A nanobody at the surface of UPF0215 protein DRO01_01675

The starting design is a nanobody that lays its CDR3 loop across UPF0215 protein DRO01_01675, from a Thermoproteota archaeon, while CDR1, CDR2 and the framework meet a target helix. All structures are predicted, and each effect comes from comparing modelled interfaces rather than from measurement. Numbering runs sequentially along each chain, not by an antibody scheme.

Target sequence: MLRMGALKAGARALGVDDCPFVRGEDERTWLIGVLMRGGVVEKVLTTDVRVDGSDATQAVVSMHDEAGKEARVIFTHGTVVAGFNPLNLREIRERTGAPVVAVLERPPRWELVRRAMISHGLDENLRVLEENPPYAPVATPRGEIFCASVGLDRIELWEVVTRWQMESKIPEPLRLADLIGRSVVRLARRTL

Starting nanobody: QVQLQESGGGLVQAGGSLRLSCTTSGLTSSITVVSWFRQAPGEEREFVGAISRRGGNTDYADSVKGRFTISRDNAKNTFYLQMNSLKTEDTAVYYCAAIEVNPRRGLFPTEYWGQGTQVTVSS

The predicted pose of the binder on its target:
């Protein structure tokens, strides 16, 4: 269990986000992981996952292992990646030992999400998604965000989030994972 | 730039049939479901039914099950609501709606609406 009040200057965070993809054309996409110690990027990791699949939880666990198991917190961009491939936050926390914080800039549109997932036969993925802790607002000096988390109380959550807010209200490992993911796909789709 | 346009509304006698059309433009792989709703005067908008964009999954409100059928024609980018055994209580403005899900931000779907078409069922 991470204790933010005693967290040392050398603590590391892992941020995970997906790459852009085209639903109906791409069967798989990549996850980008960014391991940071303070403001320093130490590693960038990649793995692939199935669009609307069920392998995202394992992918994050494997990425933590590949990062040397040194992350004291794992940030994710929400509780789904690669379309509707859900993260099981409790499973990630149990298998890695690290607290997990799923971050959004605004509250989810649950009614529309549920209708979309059921209409596409993703009822099992929806069950995994709905078993996560609820998102709650977190007021930070850089603005309000919404977090679903495991392994942290409210004070610890605020401390973890604000510690990695550098360029925006999104924690920096996540901001960089998104930025890198967009660039990787743009390059891969160009004619070289 | 998703646009929806309903057509086929009109006046019909109770017990009759009518087919509504929802012509779509700007559909992308991010559109996941098309739904029909209706709104009678002085009432809230009511779900009628839905079909996945890829087909195969339909859902209907209990009040219309067995009487209404949703279908699609991919070649014409058009979704249909076939209404049979119409009742006076089916009188309403009927709307189609589409849910767009950003592939990377699946928790923030957008909903697009048509302008509606009037259906009037006389006794």
């Amino acid at each position: 269990m991470l204790r933010m009040g005693a967290l040392k200057a050398g603590a590391r965070a892992l941020g995970v986000d997906d790459c852009p993809f085209v639903r109906g054309e791409d069967e798989r996409t990549w996850l980008i992981g960014v391991l940071m110690r303070g403001g320093v990027v130490e590693k960038v990791l990649t793995t692939d996952v199935r669009v609307d699949g069920s392998d995202a939880t394992q992918a994050v666990v494997s990425m933590h292992d590949e990062a040397g198991k040194e992350a004291r917190v794992i940030f994710t961009h929400g509780t789904v990646v690669a379309g509707f491939n859900p993260l099981n936050l409790r499973e990630i926390r149990e298998r890695t030992g690290a607290p997990v914080v799923a971050v959004l800039e605004r509250p989810p549109r649950w009614e529309l999400v549920r209708r979309a997932m059921i209409s596409h036969g993703l009822d099992e993925n929806l069950r995994v998604l709905e078993e996560n802790p609820p998102y709650a607002p977190v007021a930070t000096p850089r603005g309000e965000i919404f977090c679903a988390s495991v392994g942290l109380d409210r004070i610890e959550l605020w401390e973890v989030v604000t510690r990695w807010q550098m360029e925006s209200k999104i924690p920096e490992p996540l901001r960089l994972a998104d930025l890198i993911g967009r660039s990787v796909v743009r390059l891969a789709r160009r004619t070289l | 730039q998703v646009q929806l346009q309903e057509s086929g509304g009109g006046l019909v006698q109770a017990g009759g049939s009518l087919r509504l059309s929802c012509t779509t433009s700007g559909l992308t792989s991010s559109i996941t479901v098309v739904s029909w709703f209706r709104q009678a005067p002085g009432e809230e908008r009511e779900f009628v039914g839905a079909i996945s964009r890829r087909g195969g999954n339909t859902d209907y409100a209990d009040s219309v099950k067995g009487r209404f059928t949703i279908s699609r024609d991919n070649a014409k980018n058009t979704f249909y609501l076939q209404m049979n055994s119409l009742k006076t209580e089916d009188t309403a403005v009927y709307y189609c709606a589409a849910i767009e899900v950003n592939p990377r931000r699946g928790l923030f779907p957008t909903e697009y609406w048509g302008q509606g078409t009037q259906v009037t069922v006389s006794s």

Binder Arg104 and Arg105 form salt bridges with an acidic cluster on the target, Asp17, Asp18 and Asp178. Binder Leu107 sits in a hydrophobic pocket whose lining includes target Val80, Leu104, Trp110 and Tyr135. Along the helix, binder Glu111 pairs with target Arg115.

The first design swaps serine 29, isoleucine 99 and arginine 104 to glutamine and arginine 105 to glutamate, and computed binding goes down. Binder Gln99 trades helix packing for a hydrogen bond, and although Glu105 pairs with target Arg106, the salt bridges to the acidic cluster vanish. Lost charge pairing is a likely cause, but no swap is isolated.

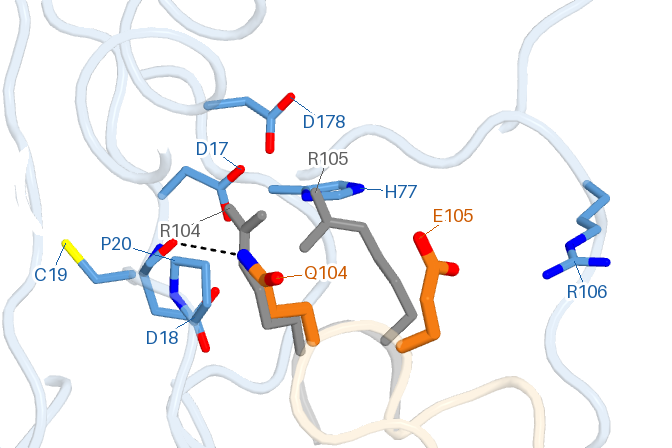
Arginine 104 to glutamine and arginine 105 to glutamate near target Asp17, Asp18 and Asp178, with old side chains gray, new ones orange and target residues blue. The close-ups each come from a single predicted structure, whose polar contacts are dashed; only those that persist from model to model count as bonds in the text.

Swapping leucine 107 to phenylalanine in the starting CDR3 is predicted to impair binding greatly. The ring still occupies the pocket, but binder Phe108 and Pro109 lose their packing against target Pro108 and Arg109, respectively. In this version of the loop, extra bulk may displace the neighbours.

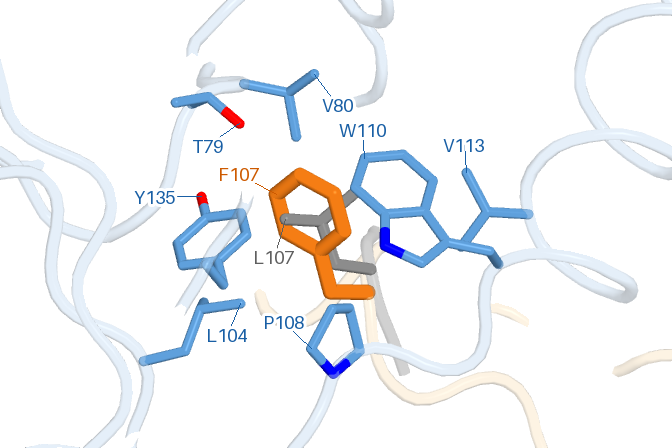
Leucine 107 to phenylalanine among target Val80, Leu104, Trp110 and Tyr135.

In CDR2, serine 52 to glutamate is expected to reduce affinity sharply. Contact shifts from target Ser119 to His120, and binder Glu111 loses its salt bridge to target Arg115. That indirect loss may matter more than the glutamate's own contacts.

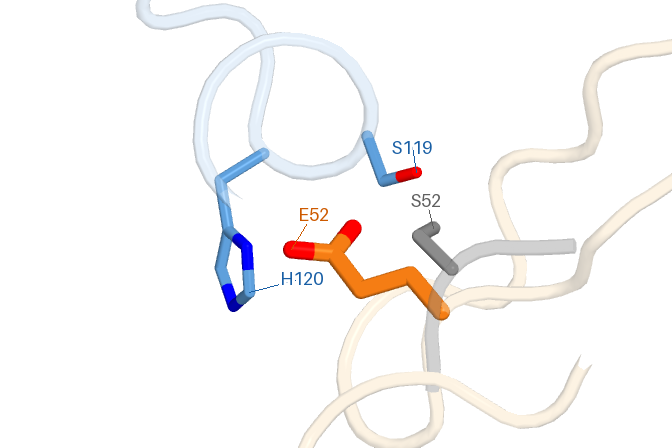
Serine 52 to glutamate beside target Ser119 and His120.

With threonine 32 to histidine, serine 35 to alanine, serine 52 to glycine and arginine 104 to tyrosine, computed binding falls. The tyrosine rests against target Pro20 and Phe21 but has no charge to offer the aspartates. Hydrogen bonds to target Arg115, Ser119 and His120 also disappear, so the cost may be shared.

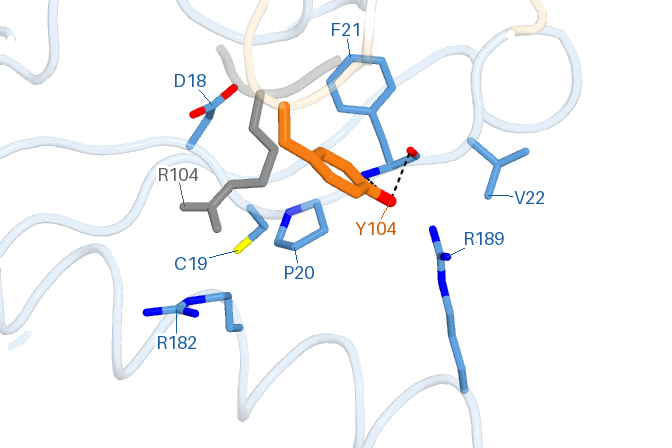
Arginine 104 to tyrosine near target Asp18, Pro20 and Phe21.

A design combining valine 101 to isoleucine, arginine 105 to leucine, leucine 107 to threonine and glutamate 111 to histidine is predicted to bind far more weakly. It cannot be placed reliably, so its contacts are unknown. Removing salt-bridging side chains while making the pocket residue smaller and polar plausibly undermines CDR3.

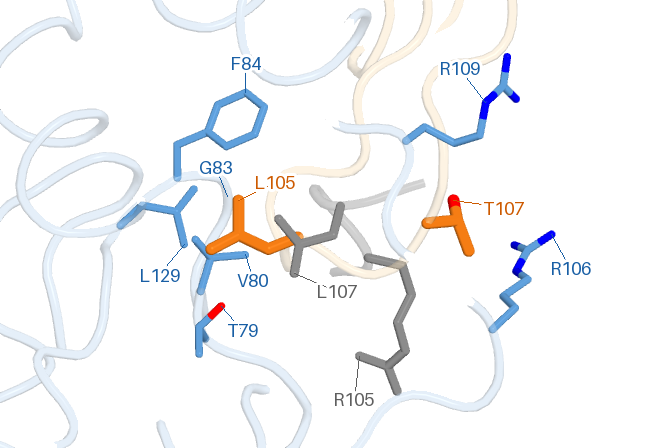
Leucine 107 to threonine and arginine 105 to leucine, overlaid on the earlier pose near target Val80, Arg106 and Leu129.

Threonine 32 to isoleucine, isoleucine 99 to leucine, arginine 105 to tyrosine and leucine 107 to phenylalanine together send computed binding far down. Tyrosine cannot supply the salt bridges of binder Arg105, but the placement is again too uncertain for contacts to explain the result.

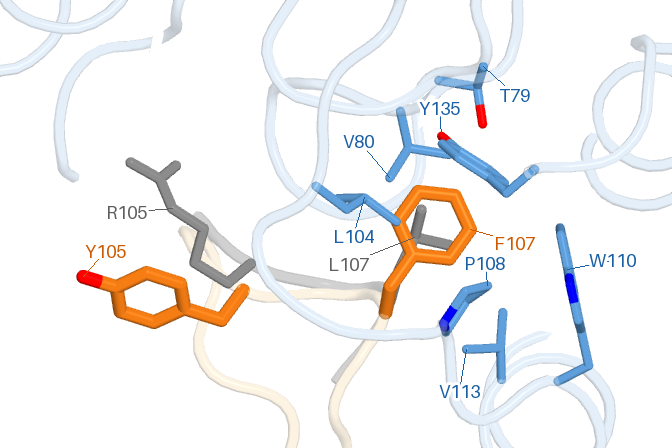
Leucine 107 to phenylalanine and arginine 105 to tyrosine, with target Val80, Trp110 and Tyr135.

Swapping proline 109 to glycine in CDR3 is expected to reduce affinity greatly. The proline lies against target Leu112 and Val113, and its backbone hydrogen bonds to target Arg109. Glycine keeps none of these interactions, suggesting that the position needs a side chain for packing or for restraining the loop.

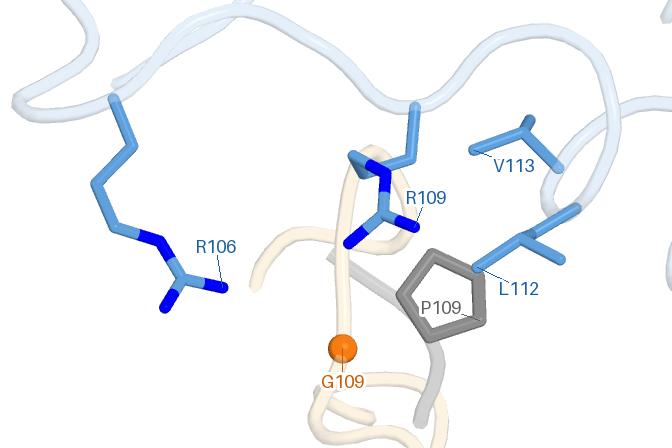
Proline 109 to glycine beside target Arg109, Leu112 and Val113.

Glycine 106 to leucine, also in CDR3, is predicted to impair binding. Where glycine only grazes the surface, leucine meets target Val80, Val81 and Gly83, but binder Pro103 loses its backbone hydrogen bond with that same Gly83. The long side chain may gain contact by distorting the loop.

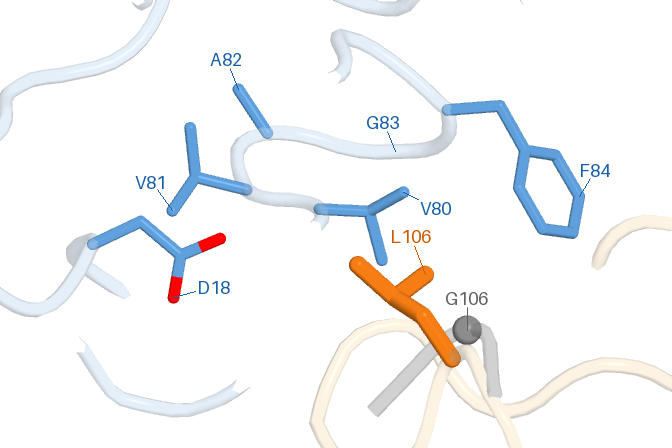
Glycine 106 to leucine near target Val80, Val81 and Gly83.

When serine 29 to threonine, threonine 32 to isoleucine, arginine 54 to glutamate and isoleucine 99 to valine are combined, computed binding drops. Binder Ile32 finds new packing but gives up the hydrogen bond to target His120, and the shorter Val99 no longer reaches target Leu112 or Arg115. Either loss could contribute. The starting nanobody remains the best design so far.

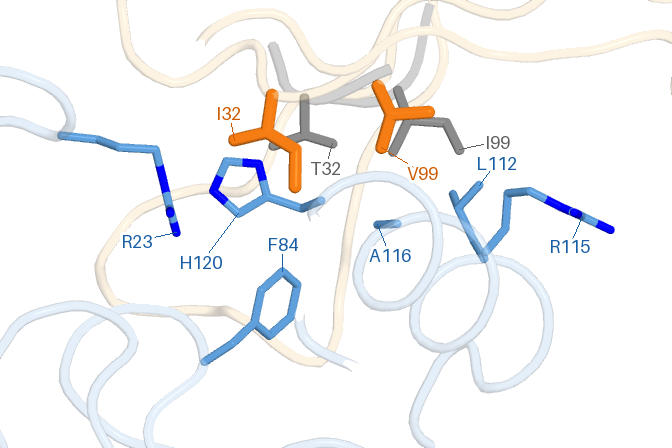
Threonine 32 to isoleucine and isoleucine 99 to valine, with target Leu112, Arg115 and His120.

Glycine 106 to proline is predicted to improve binding. The compact ring settles against target Val80, Gly83 and Phe84 and, unlike leucine, preserves the backbone hydrogen bond of binder Pro103. It probably fills the space while steadying the loop. This becomes the best design so far.

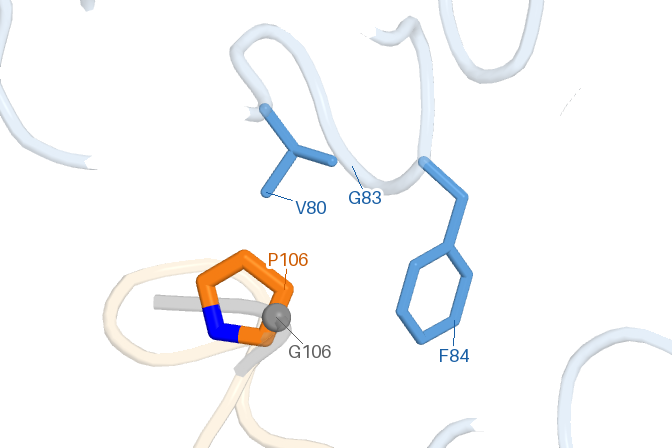
Glycine 106 to proline beside target Val80, Gly83 and Phe84.

On that background, serine 52 to glutamate, isoleucine 99 to leucine, leucine 107 to phenylalanine and proline 109 to alanine are together expected to enhance affinity. Binder Phe107 reaches target Trp110, Leu129 and Tyr135, which leucine no longer engages in the Pro106 design. Binder Leu99 lies against target Leu112 and Ala116, and binder Ala109, unlike glycine, retains the backbone hydrogen bond and the contact with Leu112.

Glu52 and Phe107 each lower computed binding sharply when placed alone in the starting nanobody, so context matters. Having proline at 106 instead of 109 might let the loop accommodate the aromatic ring, though no design isolates this. All four swaps are carried forward.

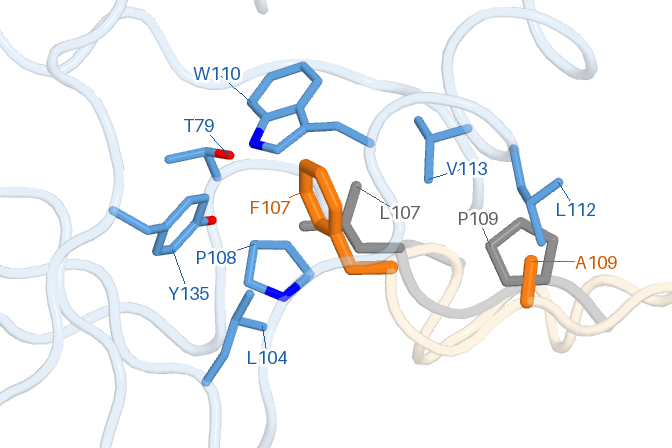
Leucine 107 to phenylalanine and proline 109 to alanine among target Trp110, Leu112 and Tyr135.

With isoleucine 31 to phenylalanine in CDR1, computed binding goes down steeply. The isoleucine has no stable contact, whereas the ring touches target Arg23, Phe84 and His120. Binder Thr32 meanwhile loses its packing against that histidine, which hints at crowding but hardly explains so large a drop.

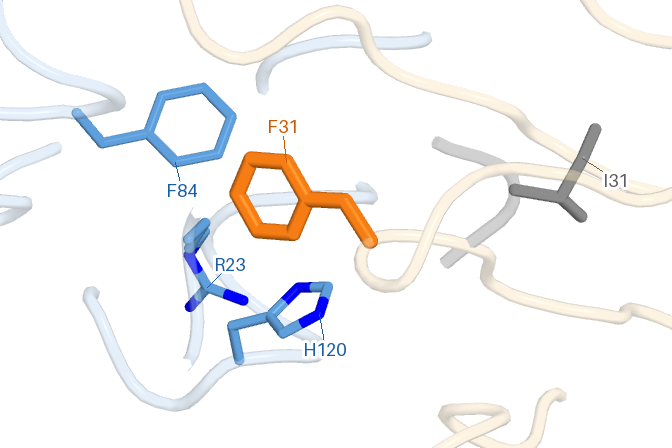
Isoleucine 31 to phenylalanine near target Arg23, Phe84 and His120, with the old binder overlaid on the new pose.

Aspartate 59 to isoleucine in CDR2 is predicted to improve binding. Aspartate scarcely reaches target Ile118, while isoleucine packs against it. A hydrocarbon side chain probably suits this nonpolar spot better than a carboxylate, which is costly to remove from water. The swap joins the best design so far.

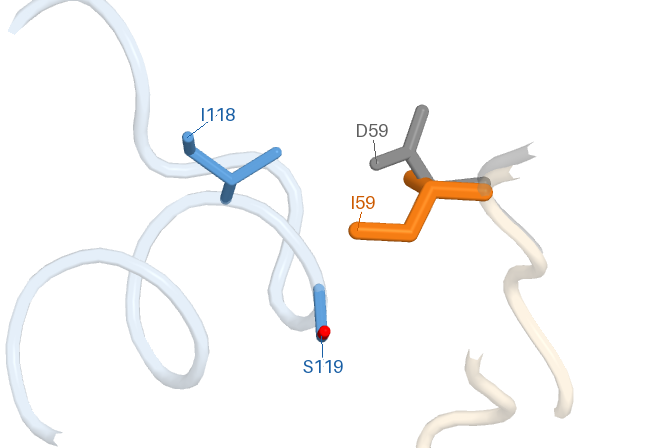
Aspartate 59 to isoleucine beside target Ile118 and Ser119.

Swapping arginine 105 to asparagine is expected to reduce affinity. The short, neutral side chain loses the salt bridges to the acidic cluster and the hydrogen bond to target His77. Made alone, this swap supports the inference that reach and positive charge matter here.

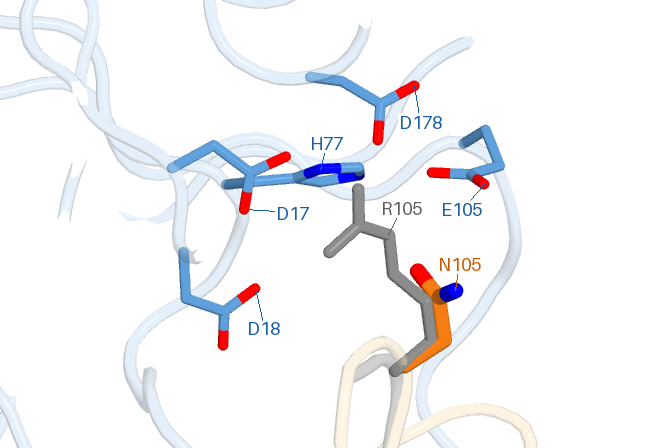
Arginine 105 to asparagine near target Asp17, Asp18, His77 and Asp178.

Arginine 104 to lysine leaves computed binding about the same. Lysine still pairs with target Asp17 and Asp178. It loses the salt bridge to target Asp18 but also avoids the like charge of target Arg182, and these effects may cancel. Arginine is retained.

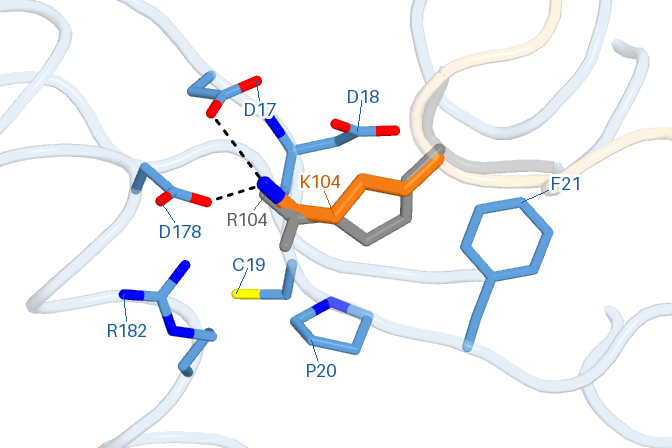
Arginine 104 to lysine among target Asp17, Asp18, Asp178 and Arg182.

Threonine 32 to tryptophan in CDR1 is predicted to impair binding. The indole spreads over target Arg23, Phe84 and His120, but the hydrogen bond to His120 is lost. As with isoleucine here, added packing seems a poor substitute for that polar contact.

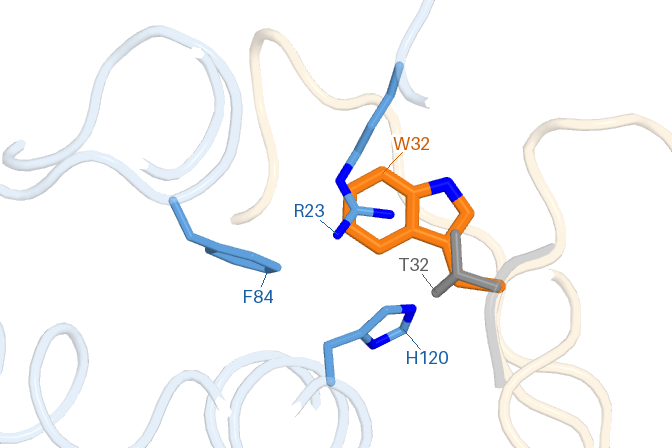
Threonine 32 to tryptophan beside target Arg23, Phe84 and His120.

The best design overall carries serine 52 to glutamate, aspartate 59 to isoleucine, isoleucine 99 to leucine, glycine 106 to proline, leucine 107 to phenylalanine and proline 109 to alanine. Its interface is confidently modelled, and its computed binding is far above that of the start.

Final nanobody: QVQLQESGGGLVQAGGSLRLSCTTSGLTSSITVVSWFRQAPGEEREFVGAIERRGGNTIYADSVKGRFTISRDNAKNTFYLQMNSLKTEDTAVYYCAALEVNPRRPFFATEYWGQGTQVTVSS

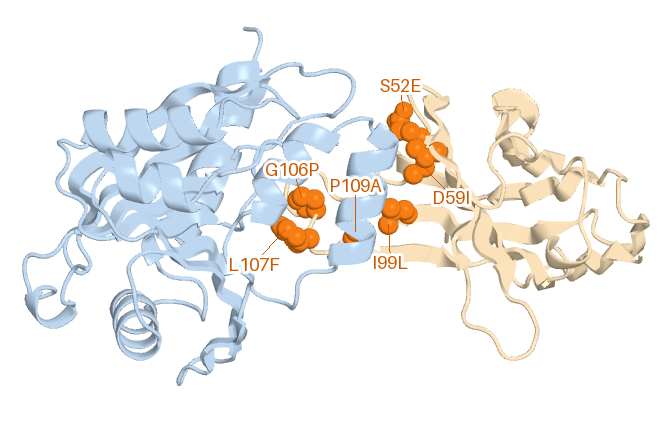
The final complex, with the target pale blue, the binder pale orange and side chains that differ from the start as orange spheres.

Against this target, the predictions favor an interface carried by CDR3. Long, positive side chains at binder positions 104 and 105 meet the acidic cluster, with lysine an acceptable alternative at 104. Proline suits 106, and the pocket calls for a hydrophobic residue at 107, with phenylalanine favored only in the company of Glu52, Leu99, Pro106 and Ala109. Along the helix, the predictions favor nonpolar side chains at binder positions 59 and 99, a small hydrogen-bonding threonine at 32, and Glu111 paired with target Arg115. They disfavor removing the positive charges, placing glycine at 109 or leucine at 106, and adding large aromatic rings at 31 or 32. Extra contact tends not to help when it costs an existing hydrogen bond or salt bridge.